Interviewer: The target is a Bacteroidales protein, polyketide cyclase / dehydrase and lipid transport.

Its sequence: MSTFKSDERSISASLATVYGRLSDTEGLQRLADGIPAELKEKADIRIDGDNFTLSTPQVGDISFKVSKRVPNERIRLETTSSPLPFSIDIALSAENESETKIRVETKIELNPIIKPMISKPIQNMTDKFAEFLATIQY

The starting nanobody: QVQLVETGGGLVQAGGSLRLSCATSGFTFSLYGMGWYRQAPGKERELVASIFPKTNTAYADSVKGRFTISRDNAKNTISLEMNSLKPDDTAVYYCNILATSPGKKLNWGQGTQVTVSS

Computed backbone of the complex, before any changes:
């Protein structure tokens, strides 16, 4: 198991507000907006309820699902179909009544041979997603 | 249930060739990255070659230019063509997916023995 963690970032909104925005019916679109522009330009994106599909010509189709919602604590995305399955946790905690800390954690079971080639891209994706989530208007 | 059946191993002299085959079932094969792995006596299992659904491939340095991985999505199989075999290629060869969901373990087949004599 390889785990890639972003730094914690502060959001000037209450924990309930942040969780609500990320978990509501438009939340998956907000999360999809955080996909790197480089990947978006090369891929078709389709959203249907809690399901998200990214179709790429080079690697293939990657499908995601919101697999777990822990109120005011955690939202988990998991690949439902991917050449390399992984999960992403969005971890939330209250800093105080009006501020929220957010961190992104990516988990994947990598073989040691491919790990050196893919660890930096995964860490970079994890960090950029956390940056994006901190910039959303809550 | 995921099942993986490796075939095509055997005894071959150095410089010879073998072609391994892997029959898969119990999952949607065409959507996964696949690999050939090997385990030599006293060593840990290592990835030798990999192939993605869109046929991107990668190889361990020790086998580049000698081994070729391929897949047949219609038959749910992957293959490994091994040329210019060396005694150091002696191992049990296994096929499997490249990664699994976090917290899940990969199930391994029996493998197929490749023995390269000098």
């Amino acid at each position: 198991m390889s785990t890639f963690k972003s730094d914690e970032r502060s959001i000037s909104a209450s924990l309930a507000t942040v969780y609500g925005r990320l978990s509501d019916t438009e939340g998956l679109q907000r999360l999809a907006d955080g996909i790197p522009a480089e990947l978006k330009e090369k891929a078709d994106i389709r959203i249907d309820g809690d399901n998200f599909t990214l179709s790429t010509p080079q690697v293939g189709d990657i499908s995601f699902k919101v697999s777990k919602r822990v109120p005011n604590e955690r939202i988990r995305l998991e690949t439902t179909s991917s050449p390399l399955p992984f999960s992403i946790d969005i971890a939330l905690s209250a800093e105080n009544e009006s501020e929220t800390k957010i961190r992104v954690e990516t988990k994947i079971e990598l073989n040691p041979i491919i790990k050196p080639m893919i660890s930096k891209p995964i860490q970079n994706m994890t960090d950029k997603f956390a940056e994006f989530l901190a910039t959303i208007q809550y | 249930q995921v099942q993986l059946v490796e075939t095509g191993g055997g005894l071959v002299q150095a410089g010879g060739s073998l072609r391994l085959s892997c029959a898969t079932s119990g999952f949607t094969f065409s959507l996964y990255g696949m690999g050939w792995y090997r385990q030599a006596p006293g060593k840990e299992r290592e990835l030798v070659a990999s192939i993605f659904p869109k046929t991107n491939t990668a190889y361990a340095d020790s086998v580049k230019g000698r081994f070729t991985i391929s897949r047949d999505n219609a038959k749910n199989t992957i293959s490994l063509e091994m040329n210019s075999l060396k005694p150091d290629d002696t191992a049990v060869y296994y096929c499997n997916i490249l990664a699994t969901s976090p917290g899940k373990k990969l199930n391994w087949g029996q493998g197929t023995q490749v023995t390269v004599s000098s």

Designer: All structures and effects of swaps here are inferred from computational predictions, not measured.

Interviewer: Numbering sequentially along each chain, what does L31A in the binder's CDR1 do?

Designer: It is predicted to strengthen binding, and this design becomes the parent sequence. Leucine and alanine both only graze the target's Ser81, Ser82 and Pro83, so the contacts don't explain the gain.

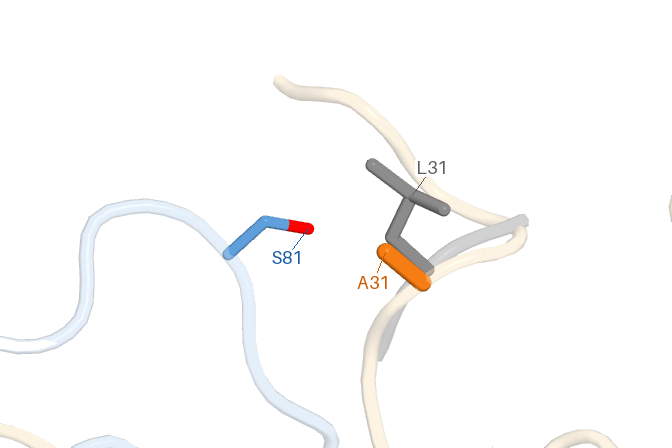
L31A beside target Ser81, with the old side chain gray, the new one orange and the target blue. In every panel, a dashed line is a polar contact in that particular model; the text goes by what most predictions agree on, which may be fewer bonds.

Interviewer: And T100V, in CDR3?

Designer: Predicted binding is weaker, so threonine stays. Valine still rests against target Glu109 but loses the backbone hydrogen bond to it. The two side chains are similar in size, so the hydroxyl may help position the loop.

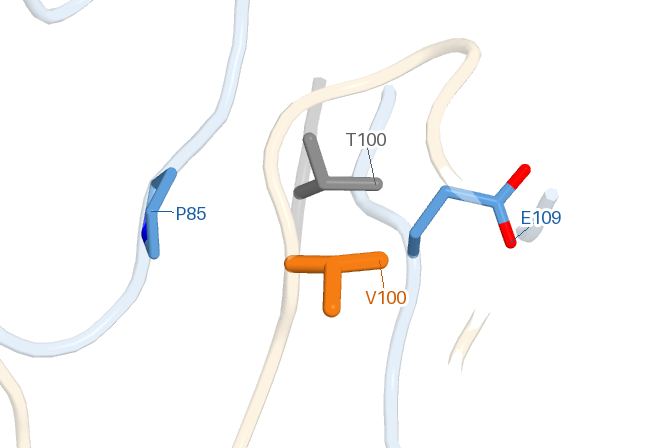
T100V with target Pro85 and Glu109.

Interviewer: What about A31L/G33W/T55L/T100L, across all three loops?

Designer: Predicted binding is far weaker, and the design is dropped. No reliable pose emerges. In the parent sequence, Gly33 and Thr100 make backbone hydrogen bonds to target Pro83 and Glu109. Added bulk might disrupt those, but no single swap can be blamed.

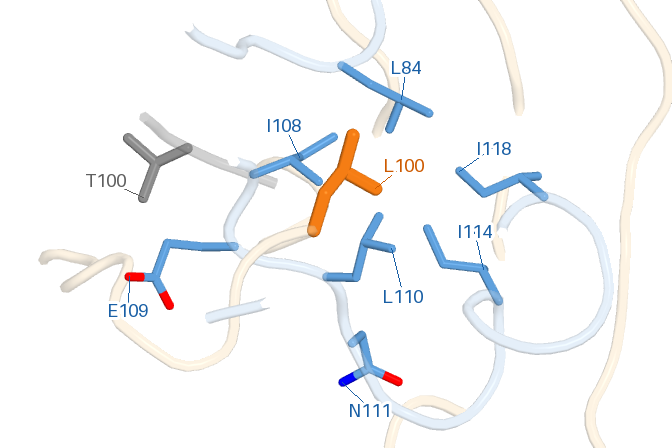
T100L laid onto the earlier pose, near target Glu109, Leu110 and Asn111.

Interviewer: How does G33N/P53E/S101Y fare?

Designer: It is predicted to weaken binding greatly, and the parent sequence stands. The binder cannot be placed with confidence. Its Gly33 and Pro53 both meet target Pro83 before the swaps, and that nonpolar ring may suit larger, polar replacements poorly.

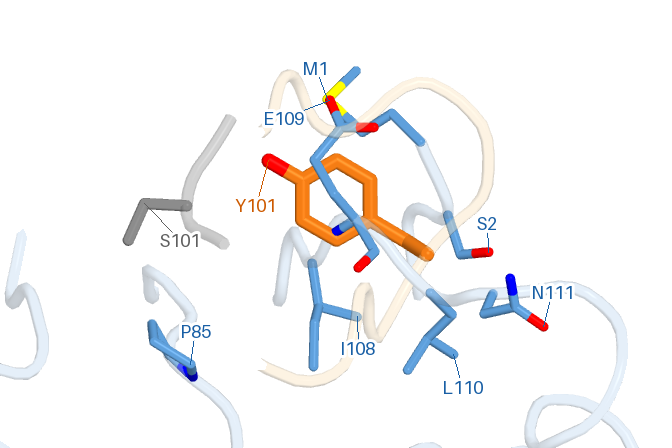
S101Y laid onto the earlier pose, near target Pro85, Glu109 and Asn111.

Interviewer: And Y32H/T100Y/S101L?

Designer: Weaker predicted binding, so none is kept. The binder's Tyr32 lies against target Pro85, whereas histidine only brushes Pro83. Binder Leu101 picks up Pro85, but Tyr100, like valine earlier, touches target Glu109 without the backbone bond.

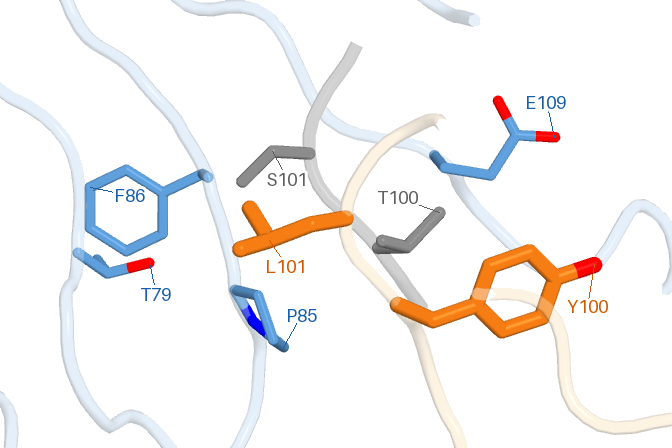
S101L and T100Y with target Thr79, Pro85, Phe86 and Glu109.

Interviewer: What happens with N56L/A58L/T100S?

Designer: Predicted binding is stronger, and all three enter the parent sequence. Two previously idle CDR2 positions engage: Leu56 packs against target Gln58 and Val59, with a backbone bond to Gln58, while Leu58 reaches Met117 and Pro121 on a target helix. Leucine plausibly suits these largely nonpolar surfaces. Position 100 moves its backbone bond from target Glu109 to Asn111.

The pose shifts too. Framework Leu47 gains target Ile114 and Met117, while CDR1 loses its bond to Pro83 and its packing against Pro85. The credit belongs to the set.

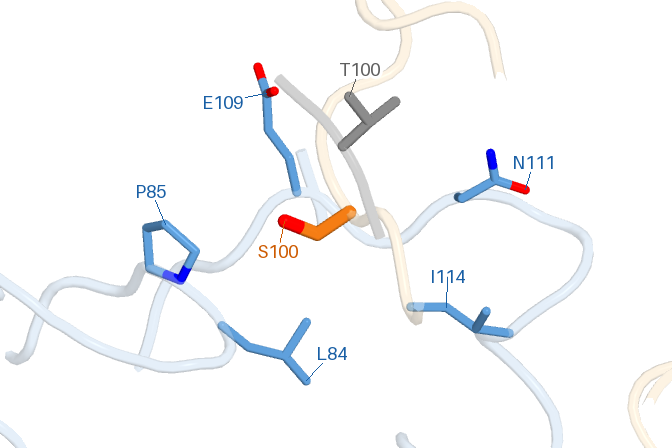
T100S with the old binder laid onto the new pose, near target Glu109 and Asn111.

Interviewer: What of K54G/T55G/L58A/S100N?

Designer: That is predicted to weaken binding and is discarded. In a shifted pose, binder Gly54 gains a backbone bond to target Gln58, but Gly55 loses threonine's bonds to Pro57 and Gln58. Binder Ala58 keeps target Met117 without reaching Pro121, and Asn100 lacks the bond to target Asn111. Any of these losses could matter.

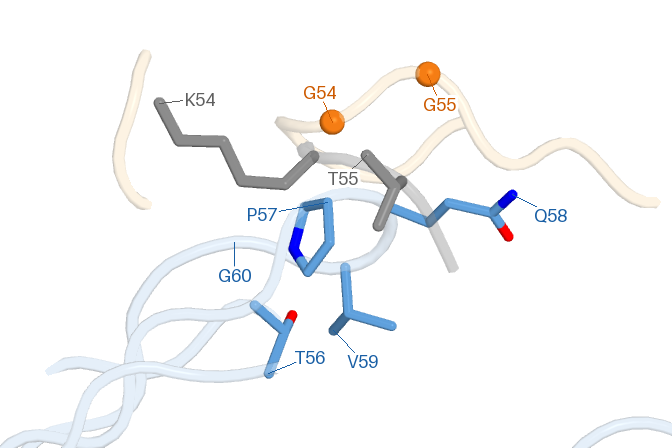
K54G and T55G beside target Pro57, Gln58 and Val59.

Interviewer: And P53F alone, in CDR2?

Designer: Predicted binding is much weaker, so proline stays. Phenylalanine keeps target Pro83 and adds Val59, but the binder's neighbouring Phe52 loses both. The new ring seems to displace a useful one, and proline's rigidity may also support the loop.

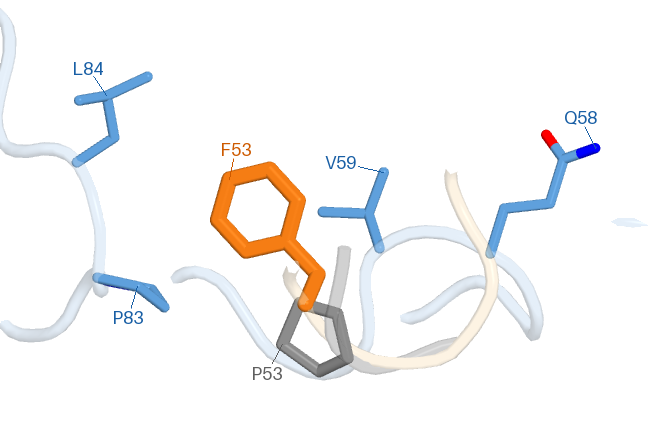
P53F among target Gln58, Val59, Pro83 and Leu84.

Interviewer: What does S100R do?

Designer: It weakens predicted binding, and serine remains. Arginine loses the backbone bond to target Asn111 and merely skims Pro85 and Glu109, despite the glutamate's opposite charge. Some contacts return elsewhere, but CDR2 loses others. A long side chain probably fits poorly here.

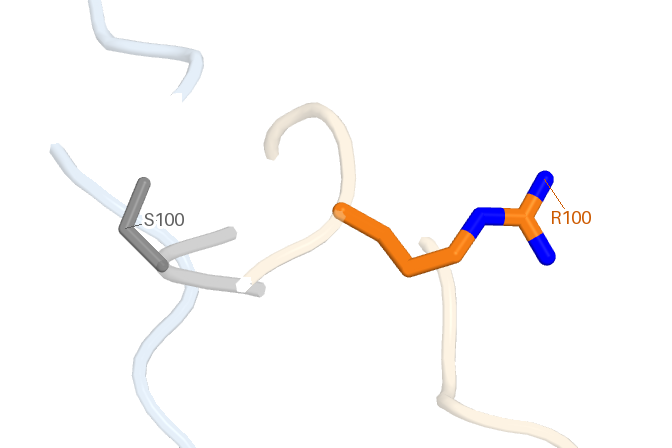
S100R with the old binder laid onto the new pose and no target residue close enough to draw.

Interviewer: How about Y59E/L98P?

Designer: Far weaker predicted binding, and neither is kept. Beforehand, binder Tyr59 only grazes target Met117, and Leu98 grazes Pro83, Leu84 and Ile114. Afterwards there is no dependable pose to read. Proline might distort CDR3, or glutamate might be unwelcome near the nonpolar helix.

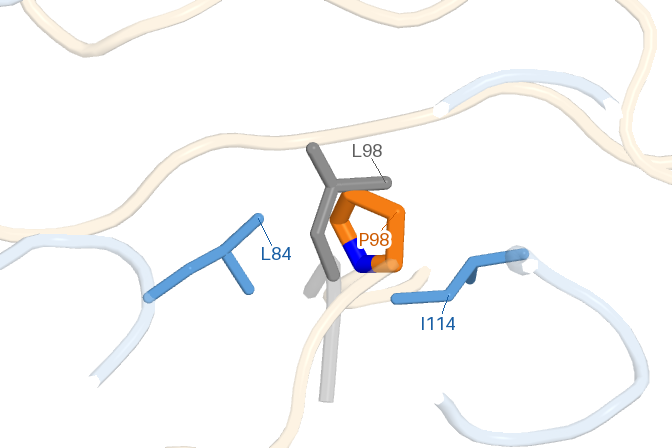
L98P laid onto the earlier pose, near target Leu84 and Ile114.

Interviewer: And G33A, in CDR1?

Designer: This swap is predicted to strengthen binding and joins the parent sequence. Glycine by now hardly reaches target Pro83, while alanine packs against it and restores the backbone bond, suggesting room for a methyl group. The pose shifts, bringing binder Tyr32 onto target Pro85 and framework Tyr37 into a hydrogen bond with target Asn111, at the cost of some CDR2 contacts.

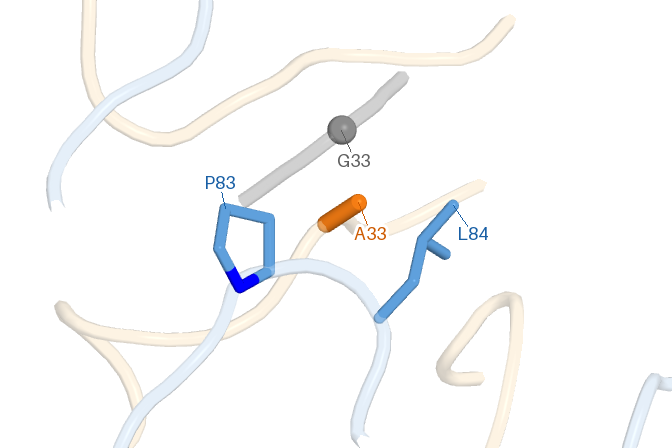
G33A beside target Pro83 and Leu84.

Interviewer: What comes of K54G/P102D?

Designer: Predicted binding is stronger, and both carry forward. Each position actually loses contact: Gly54 only skims the target's Pro57 to Gly60 stretch, where lysine packed, and Asp102 leaves target Phe86. As the pose moves, however, binder Thr55 regains hydrogen bonds to target Pro57 and Leu56 regains Val59, while CDR1 loosens. Better seating of CDR2 may outweigh the losses. K54G also appeared in a discarded design, so its context seems to matter.

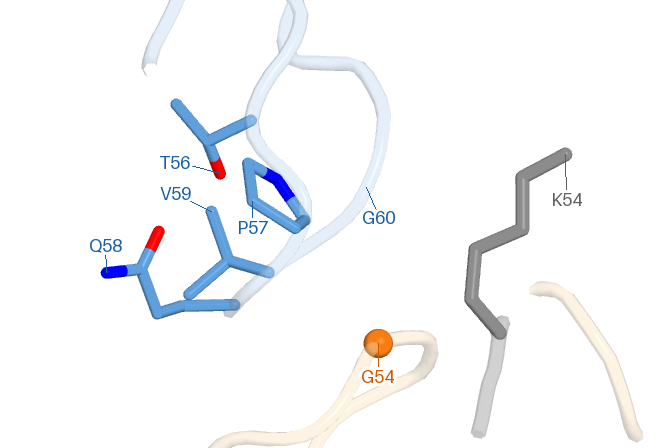
K54G beside target Pro57, Gln58, Val59 and Gly60.

Interviewer: And Y32N/T55S/D102P/K104P?

Designer: The set strengthens predicted binding and becomes the parent sequence. Binder Ser55 keeps threonine's bonds to target Pro57 and Gln58, and the other three positions have no stable contact before or after. Nearby, binder Ala99 gains a hydrogen bond to target Asn111, and Ser100 gains packing and a hydrogen bond with target Glu109. The prolines may shape CDR3, though their effect isn't isolated.

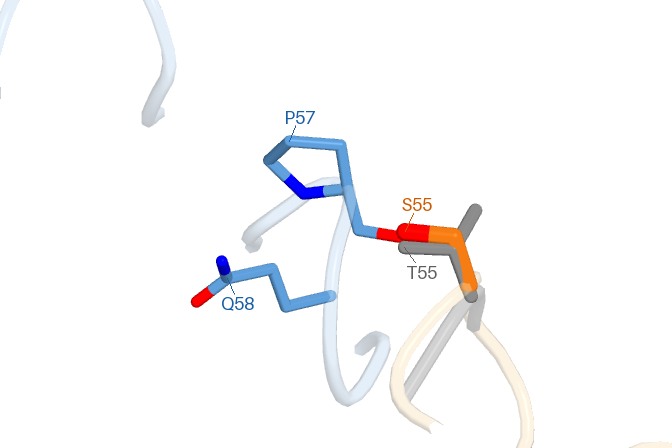
T55S with target Pro57 and Gln58.

Interviewer: What about S55G/S100T/P102K?

Designer: Binding is predicted to be weaker, so the parent sequence holds. Binder Gly55 keeps the bond to target Gln58 but loses Pro57, and Thr100 loses serine's bonds to target Glu109 and Asn111. New packing of binder Lys102 against Glu109 apparently doesn't compensate.

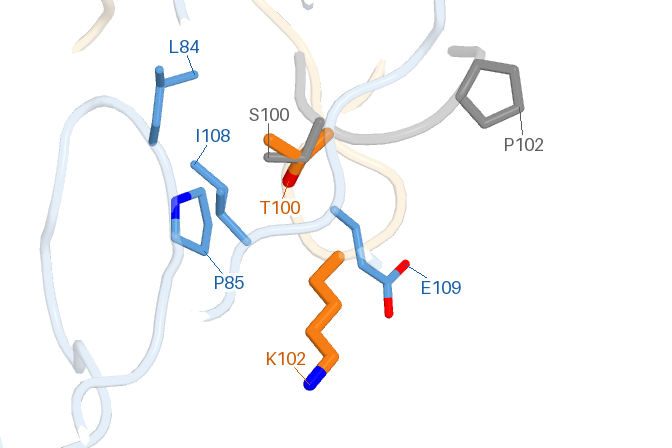
S100T and P102K near target Pro85, Ile108 and Glu109.

Interviewer: And A33W/S50G/Y59F/S101T?

Designer: Predicted binding weakens sharply, and the design is set aside. Where alanine grazes target Pro83, tryptophan reaches Leu84 and Ile118. Binder Phe52 loses Pro83 and Leu84, perhaps crowded out, and Ser55 loses a bond to target Pro57. Binder positions 50 and 59 still only brush target Met117, while 101 moves from skimming Asn111 to packing against Glu109.

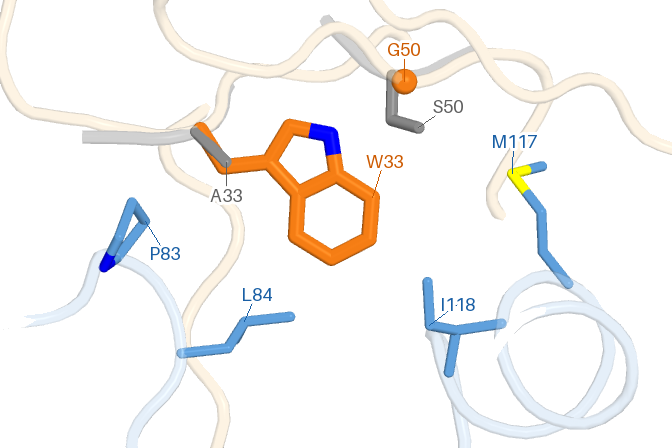
A33W and S50G with target Pro83, Leu84, Met117 and Ile118.

Interviewer: Which design is best overall?

Designer: The one carrying L31A/Y32N/G33A/K54G/T55S/N56L/A58L/T100S/K104P. Its predicted binding is far stronger than the start's, with a confidently modelled interface.

Its sequence: QVQLVETGGGLVQAGGSLRLSCATSGFTFSANAMGWYRQAPGKERELVASIFPGSLTLYADSVKGRFTISRDNAKNTISLEMNSLKPDDTAVYYCNILASSPGPKLNWGQGTQVTVSS

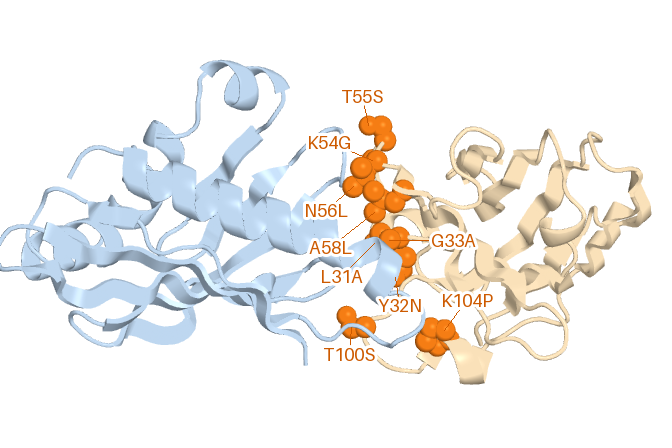
The final complex, target pale blue and binder pale orange, with side chains that differ from the start as orange spheres.

Interviewer: What does this target want from a binder?

Designer: The predictions favor nonpolar packing flanked by hydrogen bonds to the backbone of target loops. Binder Phe52 and Pro53 cover target Val59 and Pro83. Binder Tyr37, Leu47, Leu58 and Leu98 share the target's hydrophobic Ile113, Ile114, Met117 and Pro121. On one flank, binder Ser55 and Leu56 hold target Pro57 to Val59, and on the other, Ala99 and Ser100 hold target Glu109 and Asn111.

They favor small hydroxyl side chains at binder positions 55 and 100, and alanine at 31 and 33. They disfavor phenylalanine at 53 and valine or arginine at 100. Tryptophan at 33, glycine at 55 and proline at 98 also look risky, though each appears only alongside other swaps.